The target is the ribonuclease P protein component from a Patescibacteria bacterium.

Target sequence: MLPKKNRISRALFPLIITNNQTNHSLNMYMRVARLYSDETKNNTEESRFSFVIPKKAVKKAVSRNKLQREGYNIIQKNLTNIKQGYLIGFFFKKNISNISKAEIENEIIFLLNKARLFKLTQSSLGFRPPNHLEVKPPSGEITK

Starting nanobody (numbered sequentially along the chain): EVQLVESGGGLVQAGGSLRLSCVASGIIDRRNVLAWYRQPPGNERDWVATIVGGIIAYADSVKGRFTVSRDNAKNTLYLQMNSLEPEDTATYYCWDDYREIWGQGTLVTVSS

Structure prediction before any mutation:
Amino acid sequence: MLPKKNRISRALFPLIITNNQTNHSLNMYMRVARLYSDETKNNTEESRFSFVIPKKAVKKAVSRNKLQREGYNIIQKNLTNIKQGYLIGFFFKKNISNISKAEIENEIIFLLNKARLFKLTQSSLGFRPPNHLEVKPPSGEITK
Amino acid sequence: EVQLVESGGGLVQAGGSLRLSCVASGIIDRRNVLAWYRQPPGNERDWVATIVGGIIAYADSVKGRFTVSRDNAKNTLYLQMNSLEPEDTATYYCWDDYREIWGQGTLVTVSS
Repeated sequence: MLPKKNRISRALFPLIITNNQTNHSLNMYMRVARLYSDETKNNTEESRFSFVIPKKAVKKAVSRNKLQREGYNIIQKNLTNIKQGYLIGFFFKKNISNISKAEIENEIIFLLNKARLFKLTQSSLGFRPPNHLEVKPPSGEITK
Repeated sequence: EVQLVESGGGLVQAGGSLRLSCVASGIIDRRNVLAWYRQPPGNERDWVATIVGGIIAYADSVKGRFTVSRDNAKNTLYLQMNSLEPEDTATYYCWDDYREIWGQGTLVTVSS
């Protein structure tokens, strides 16, 4: 389970709502913000993550909590390879009650790689992410 | 044990200004995530602004009118409120995100 220090807290969550970088996959989108204004700052500030599952996507609270825990577990598994100094929020789009753990993991890894948030490229790690997982964002969605 | 104490609230006419202070009884530094919230009468507590390191973020409703700053030597967080409007009437709270503690609040009343 991902430690609390690596989770986006109450006062930090608004920062990812106004971020400049959004990436989309089939079932979710990811918003990224810097925790500090200078990337060359020392890396003692670990990245923080959140998973948002809206009620309209998954009605039962127990099911939302389970997906959130699964998301955090996937991040924990990859944490040492993820760049420090970022706030990274994953937002589930539509009804995903049929989505598998493997699909969730593949989308998270795809989004992180697309945003260049791994310390080393997936090819330099001997891993080649699937290039065909990218999904265009839904048209007409403007959040402000 | 750290405590937060807000001060500087009061009654002010629309268009006026107030400066709120939040004094921490312990050390705060640039890595601390500090925030201002406000609770209008009969409503839930709303986010106003967050400061961490060199980053400051504001709610849209206060952007351009409110300015957050901090003085780490004095363990104090400030909220400068300009061009106040009646809808800014609320109890203002300081939040230390690392310690997960609230201050006791300071009331701001903006009359028309």

All structures and effects here are computed, with each outcome decided by a prediction and none by an assay.

The first mutant, Gly54Ser with Ala57Phe in CDR2, appears from the prediction to improve binding to the target. Gly54 has no lasting contact, whereas Ser54 grazes target Asp38. Phe57 meets target Leu15 as alanine does, and its ring plausibly buries more of that nonpolar side chain, although neither edit is isolated. The binder repositions, and its Ile55 loses target Leu35. This mutant becomes the template.

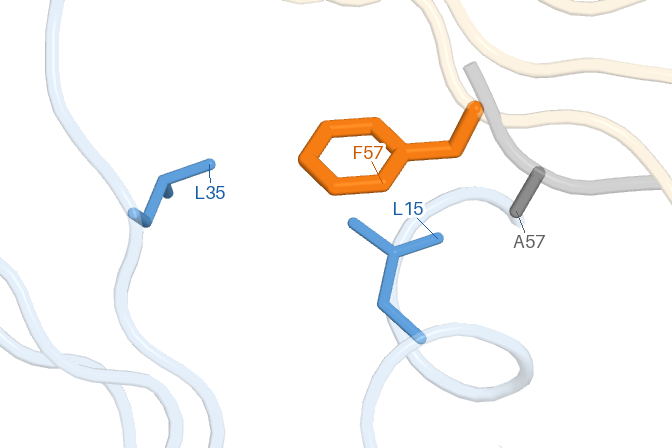
Ala57Phe near Leu15 and Leu35, with the old side chain in gray, the new one in orange and target residues in blue. The close-ups each come from a single predicted structure, whose polar contacts are dashed; the text counts only contacts that most of the models share.

In the Ala35Met/Trp95Tyr variant, the binder's predicted hold on the target is much weaker. In the template, Ala35 of CDR1 just reaches target Ala11, and Trp95 of CDR3 lies against target Arg10. The mutant cannot be placed reliably, so its contacts are unknown. Methionine may crowd a tight space, or tyrosine may offer the arginine too small an aromatic face.

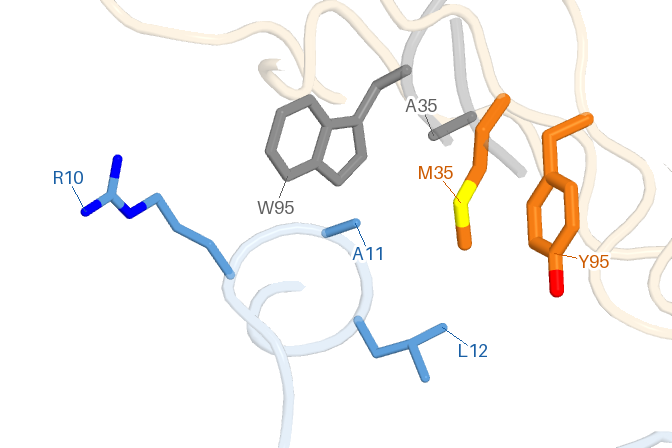
Ala35Met and Trp95Tyr with target Arg10, Ala11 and Leu12.

For Val52Ile with Phe57Ile, the model expects binding to fall. These CDR2 positions keep their respective target partners, Leu35 and Leu15, but framework Tyr37 loses its hydrogen bond to the backbone of target Arg10. Replacing a flat ring with a branched chain may subtly unsettle the interface.

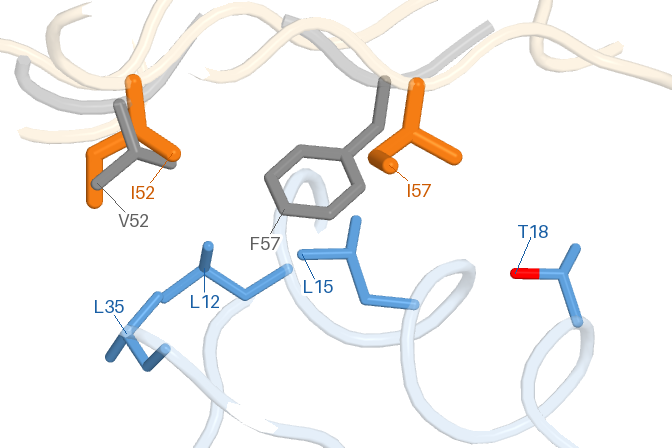
Val52Ile and Phe57Ile among target Leu12, Leu15, Thr18 and Leu35.

Model output for Thr50Val with Asp97Glu: severely impaired binding to the target. In the template, Thr50 (CDR2) and Asp97 (CDR3) both touch target Ala11 and hydrogen-bond to its backbone, and Asp97 also bonds to target Ser9. No dependable complex emerges for the mutant. Valine keeps threonine's shape without its hydroxyl, and glutamate moves the carboxylate outward, so either could disrupt these bonds.

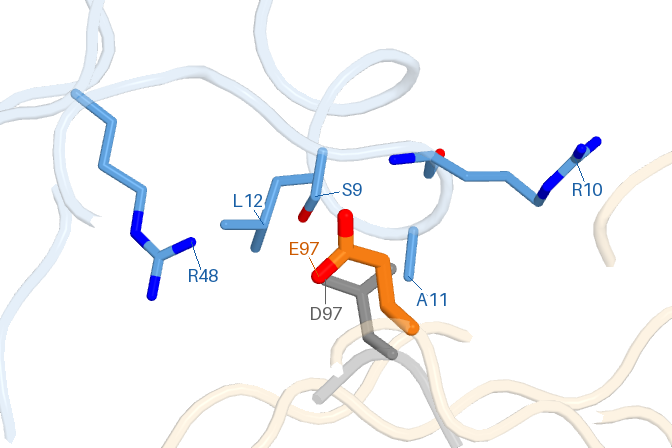
Asp97Glu laid onto the template's pose, near target Ser9, Ala11 and Arg48.

Combining Thr50Phe, Ser54Asn and Phe57Val in CDR2 appears to impair predicted binding greatly. The binder's position becomes uncertain. Phenylalanine cannot reproduce the Thr50 bond to target Ala11, and valine offers target Leu15 less surface than a ring. Ser54 only skims target Asp38, making its replacement the least likely cause.

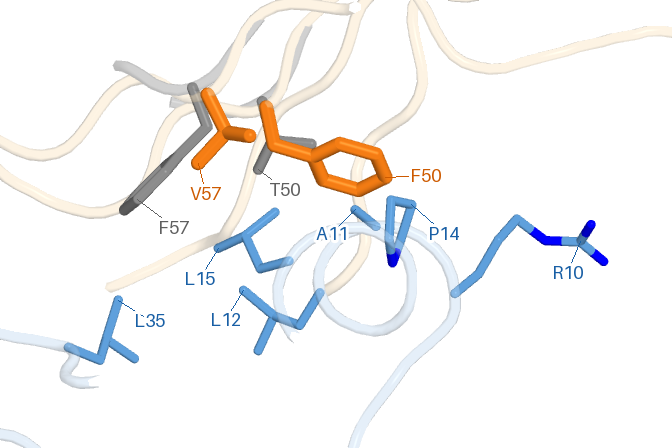
Thr50Phe and Phe57Val laid onto the template's pose, near target Ala11, Pro14, Leu15 and Leu35.

In the Arg31Tyr/Ala35Asp variant, the modelled hold on the target is far weaker. Of these CDR1 residues, Arg31 has no regular partner and Ala35 sits at the edge of target Ala11. There is no trustworthy complex to inspect, but burying a carboxylate in the space of a methyl group would probably be costly.

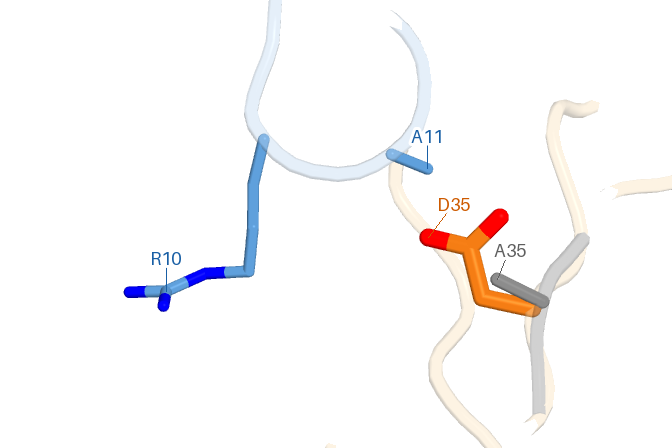
Ala35Asp laid onto the template's pose, beside target Arg10 and Ala11.

For Trp95Leu with Asp97Glu, the model expects binding to fall sharply. Both CDR3 residues normally engage the target stretch from Ser9 to Ala11, and the mutant finds no convincing arrangement. Leucine removes the aromatic surface next to target Arg10, while glutamate may overreach the bonds that aspartate makes.

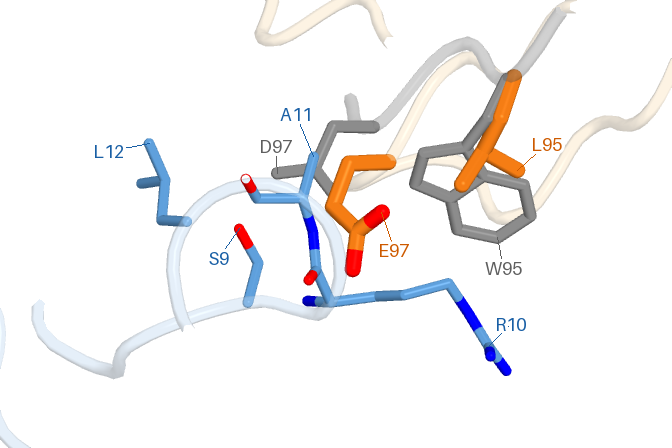
Asp97Glu and Trp95Leu laid onto the template's pose, along target Ser9 to Leu12.

Model output for Thr50Asp with Phe57Leu: greatly impaired binding, with the placement unresolved. Aspartate is polar, but unlike threonine it is charged and normally cannot donate a hydrogen bond, so it may suit the target Ala11 backbone poorly. The loss of the ring beside target Leu15 could also contribute.

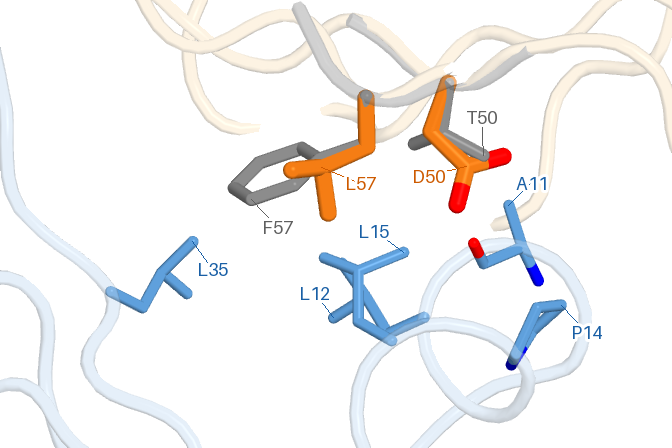
Thr50Asp and Phe57Leu laid onto the template's pose, near target Ala11, Leu15 and Leu35.

Val33Lys with Thr50Val appears to impair binding severely, and the prediction again leaves the complex ill defined. Val33 of CDR1 rests against target Leu12, a nonpolar neighbor unlikely to welcome a charge. The Thr50 hydroxyl is also missing, so the two effects cannot be separated.

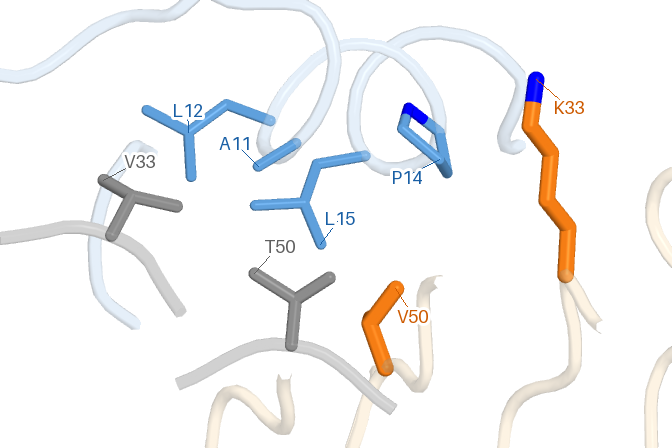
Thr50Val and Val33Lys with target Ala11, Leu12, Pro14 and Leu15.

In the Arg30Asn/Ile55Tyr variant, the computed hold on the target is essentially unchanged. Position 30 in CDR1 makes no persistent contact with either side chain. In CDR2, Ile55 touches target Tyr36 and Ser37, and Tyr55 retains only Tyr36, suggesting that this loop tolerates different shapes. The template is kept.

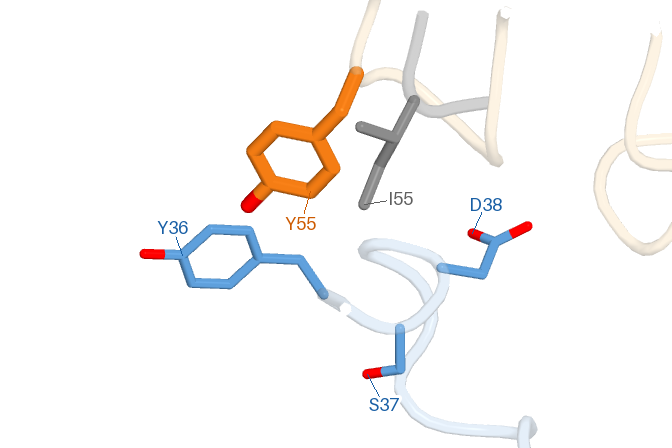
Ile55Tyr beside target Tyr36, Ser37 and Asp38.

For Arg30Asp with Ile55Leu, the model expects binding to hold at about the same level. Position 30 stays unengaged despite its reversed charge. Leu55 exchanges target Tyr36 and Ser37 for Leu35, apparently an even trade, and neither edit is retained here.

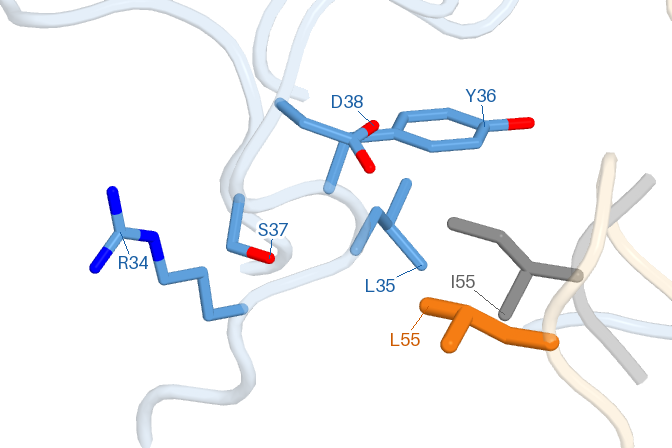
Ile55Leu alongside target Leu35, Tyr36 and Ser37.

Model output for Arg30Met with Ala35Leu: strongly impaired binding, without a credible placement. Because position 30 accepts other replacements, Ala35Leu is the likelier cause. Mutants with methionine, aspartate and leucine at binder position 35 all fare badly, consistent with little room beside target Ala11.

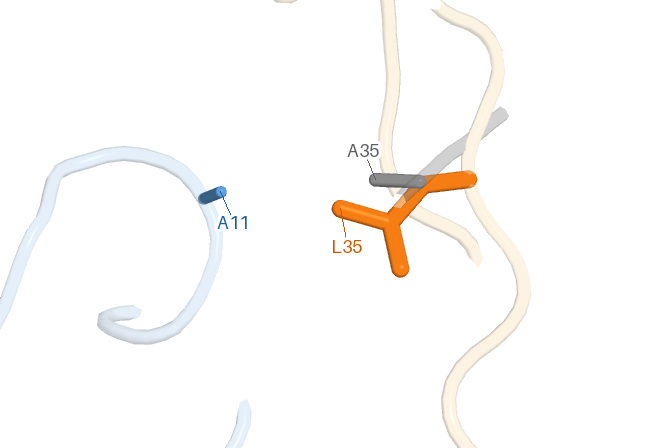
Ala35Leu next to target Ala11.

Together, Arg30Asp, Val33Ile and Val52Leu appear to have little effect on predicted binding. Asp30 has no stable partner, Ile33 preserves valine's contact with target Leu12, and Leu52 meets target Leu35 more loosely than Val52 does. Slightly larger aliphatic side chains seem tolerated, but the template stands.

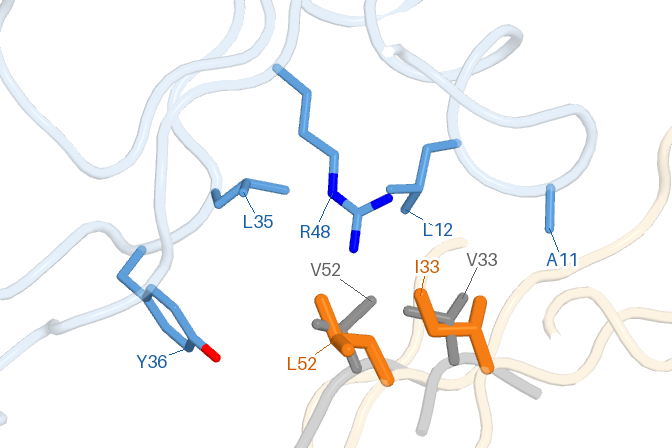
Val33Ile and Val52Leu near target Leu12, Leu35 and Tyr36.

In the Phe57Gly/Asp97Glu variant, the predicted hold on the target is much weaker. Gly57 scarcely reaches target Leu15. Glu97 keeps the bond to target Ser9 and forms a salt bridge with target Arg48, but gives up Ala11. The binder moves, bringing its Arg30 to target Tyr36 and its Arg31 to target Glu45, while its Tyr37 and Trp95 both release target Arg10. The new contacts seemingly cannot compensate for those lost around Arg10, Ala11 and Leu15.

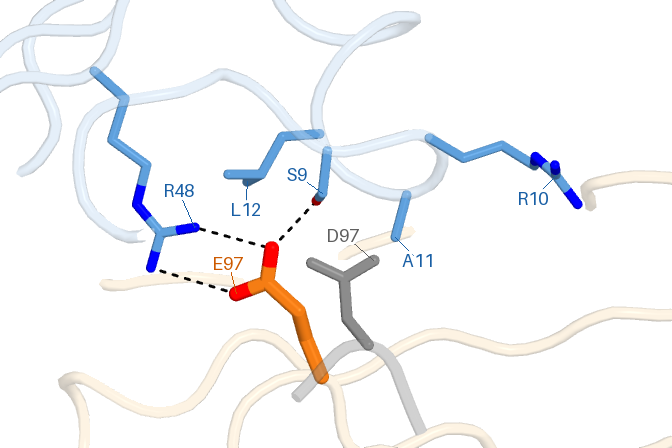
Asp97Glu with target Ser9, Arg10, Ala11 and Arg48.

For Gly53Lys with Ile55Leu, the model expects binding to rise. Gly53 in CDR2 has no steady partner, whereas Lys53 lies along target Glu45 and forms a salt bridge with it. Leu55 touches target Leu35 and Tyr36 in place of Tyr36 and Ser37. Since Ile55Leu is neutral alongside Arg30Asp, the new charge pair is the more probable source of the gain. Both edits enter the template.

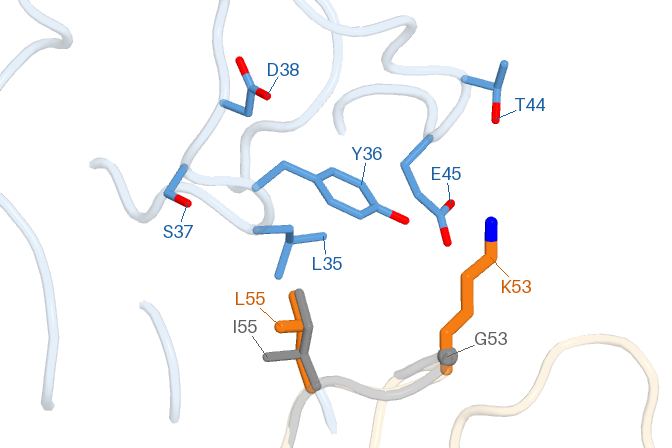
Ile55Leu and Gly53Lys near target Leu35, Tyr36 and Glu45.

Model output for Thr50Ile with Lys53Tyr: heavily impaired binding to the target. Ile50 touches target Ala11, Pro14 and Leu15 but lacks the backbone hydrogen bond. Tyr53 still contacts target Glu45, with a hydrogen bond replacing the salt bridge. The binder settles differently, losing the bond from its Tyr37 to target Arg10 and the contact of its framework Trp47 with target Leu15. Added nonpolar contact seems a poor substitute for the original polar pairings.

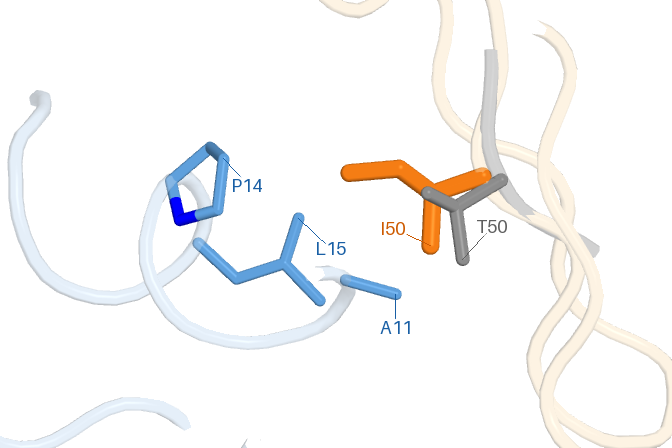
Thr50Ile near target Ala11, Pro14 and Leu15, with the old binder laid onto the new pose.

Val33Ile, Leu34Met and Val52Leu together appear to improve predicted binding. Ile33 remains against target Leu12. Val52 only brushes Leu12 in this template, whereas Leu52 reaches target Leu35 and Glu45. Position 34 in CDR1 has no consistent target contact before or after. Val33Ile and Val52Leu are neutral with Arg30Asp on the earlier template, so the gain may depend on neighboring Lys53 and Leu55, or on an indirect effect of Met34. All three edits are kept.

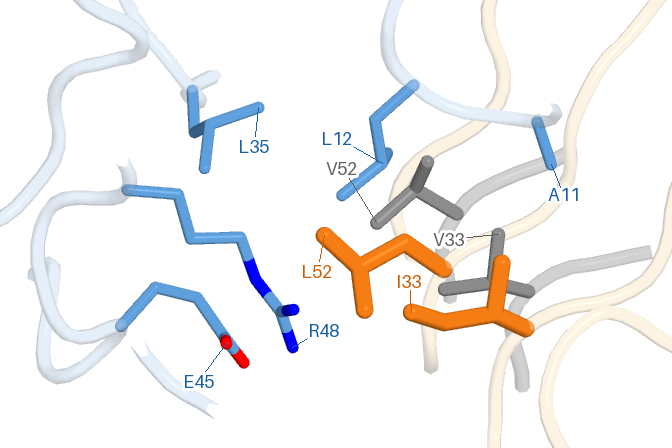
Val33Ile and Val52Leu among target Leu12, Leu35 and Glu45.

This last mutant is the best design overall, with a confidently modelled interface and predicted binding far better than at the start. It carries Val33Ile, Leu34Met, Val52Leu, Gly53Lys, Gly54Ser, Ile55Leu and Ala57Phe.

Final sequence: EVQLVESGGGLVQAGGSLRLSCVASGIIDRRNIMAWYRQPPGNERDWVATILKSLIFYADSVKGRFTVSRDNAKNTLYLQMNSLEPEDTATYYCWDDYREIWGQGTLVTVSS

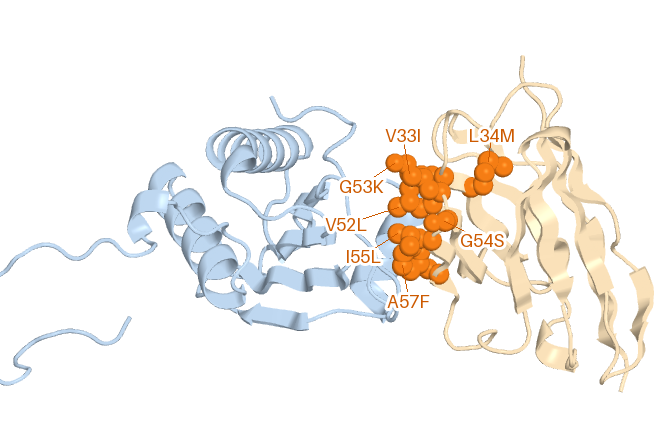
The whole final complex, with the target in pale blue, the binder in pale orange and side chains that differ from the start as orange spheres.

The predictions favor a binder that preserves a close fit to target Ser9, Arg10 and Ala11. This calls for a small hydroxyl side chain at binder position 50 and a short carboxylate at 97, both bonded to the Ala11 backbone. Binder Tyr37, Trp95 and Trp102 supply aromatic surfaces around Arg10, with Tyr37 also bonding to its backbone.

Around this core, the favored side chains are mostly nonpolar. Binder Ile33 meets target Leu12, Trp47 covers Pro14 and Leu15, and Phe57 spans Leu15 and Leu35. Binder Leu52 and Leu55 add contact with target Leu35, and a positive charge at binder position 53 complements target Glu45. Binder position 30 appears permissive.

The predictions argue against replacing binder Thr50, lengthening Asp97, shrinking Trp95 or Phe57, enlarging Ala35, or putting a charge at position 33. Each of these is tested only alongside other edits, so the individual penalties remain inferences.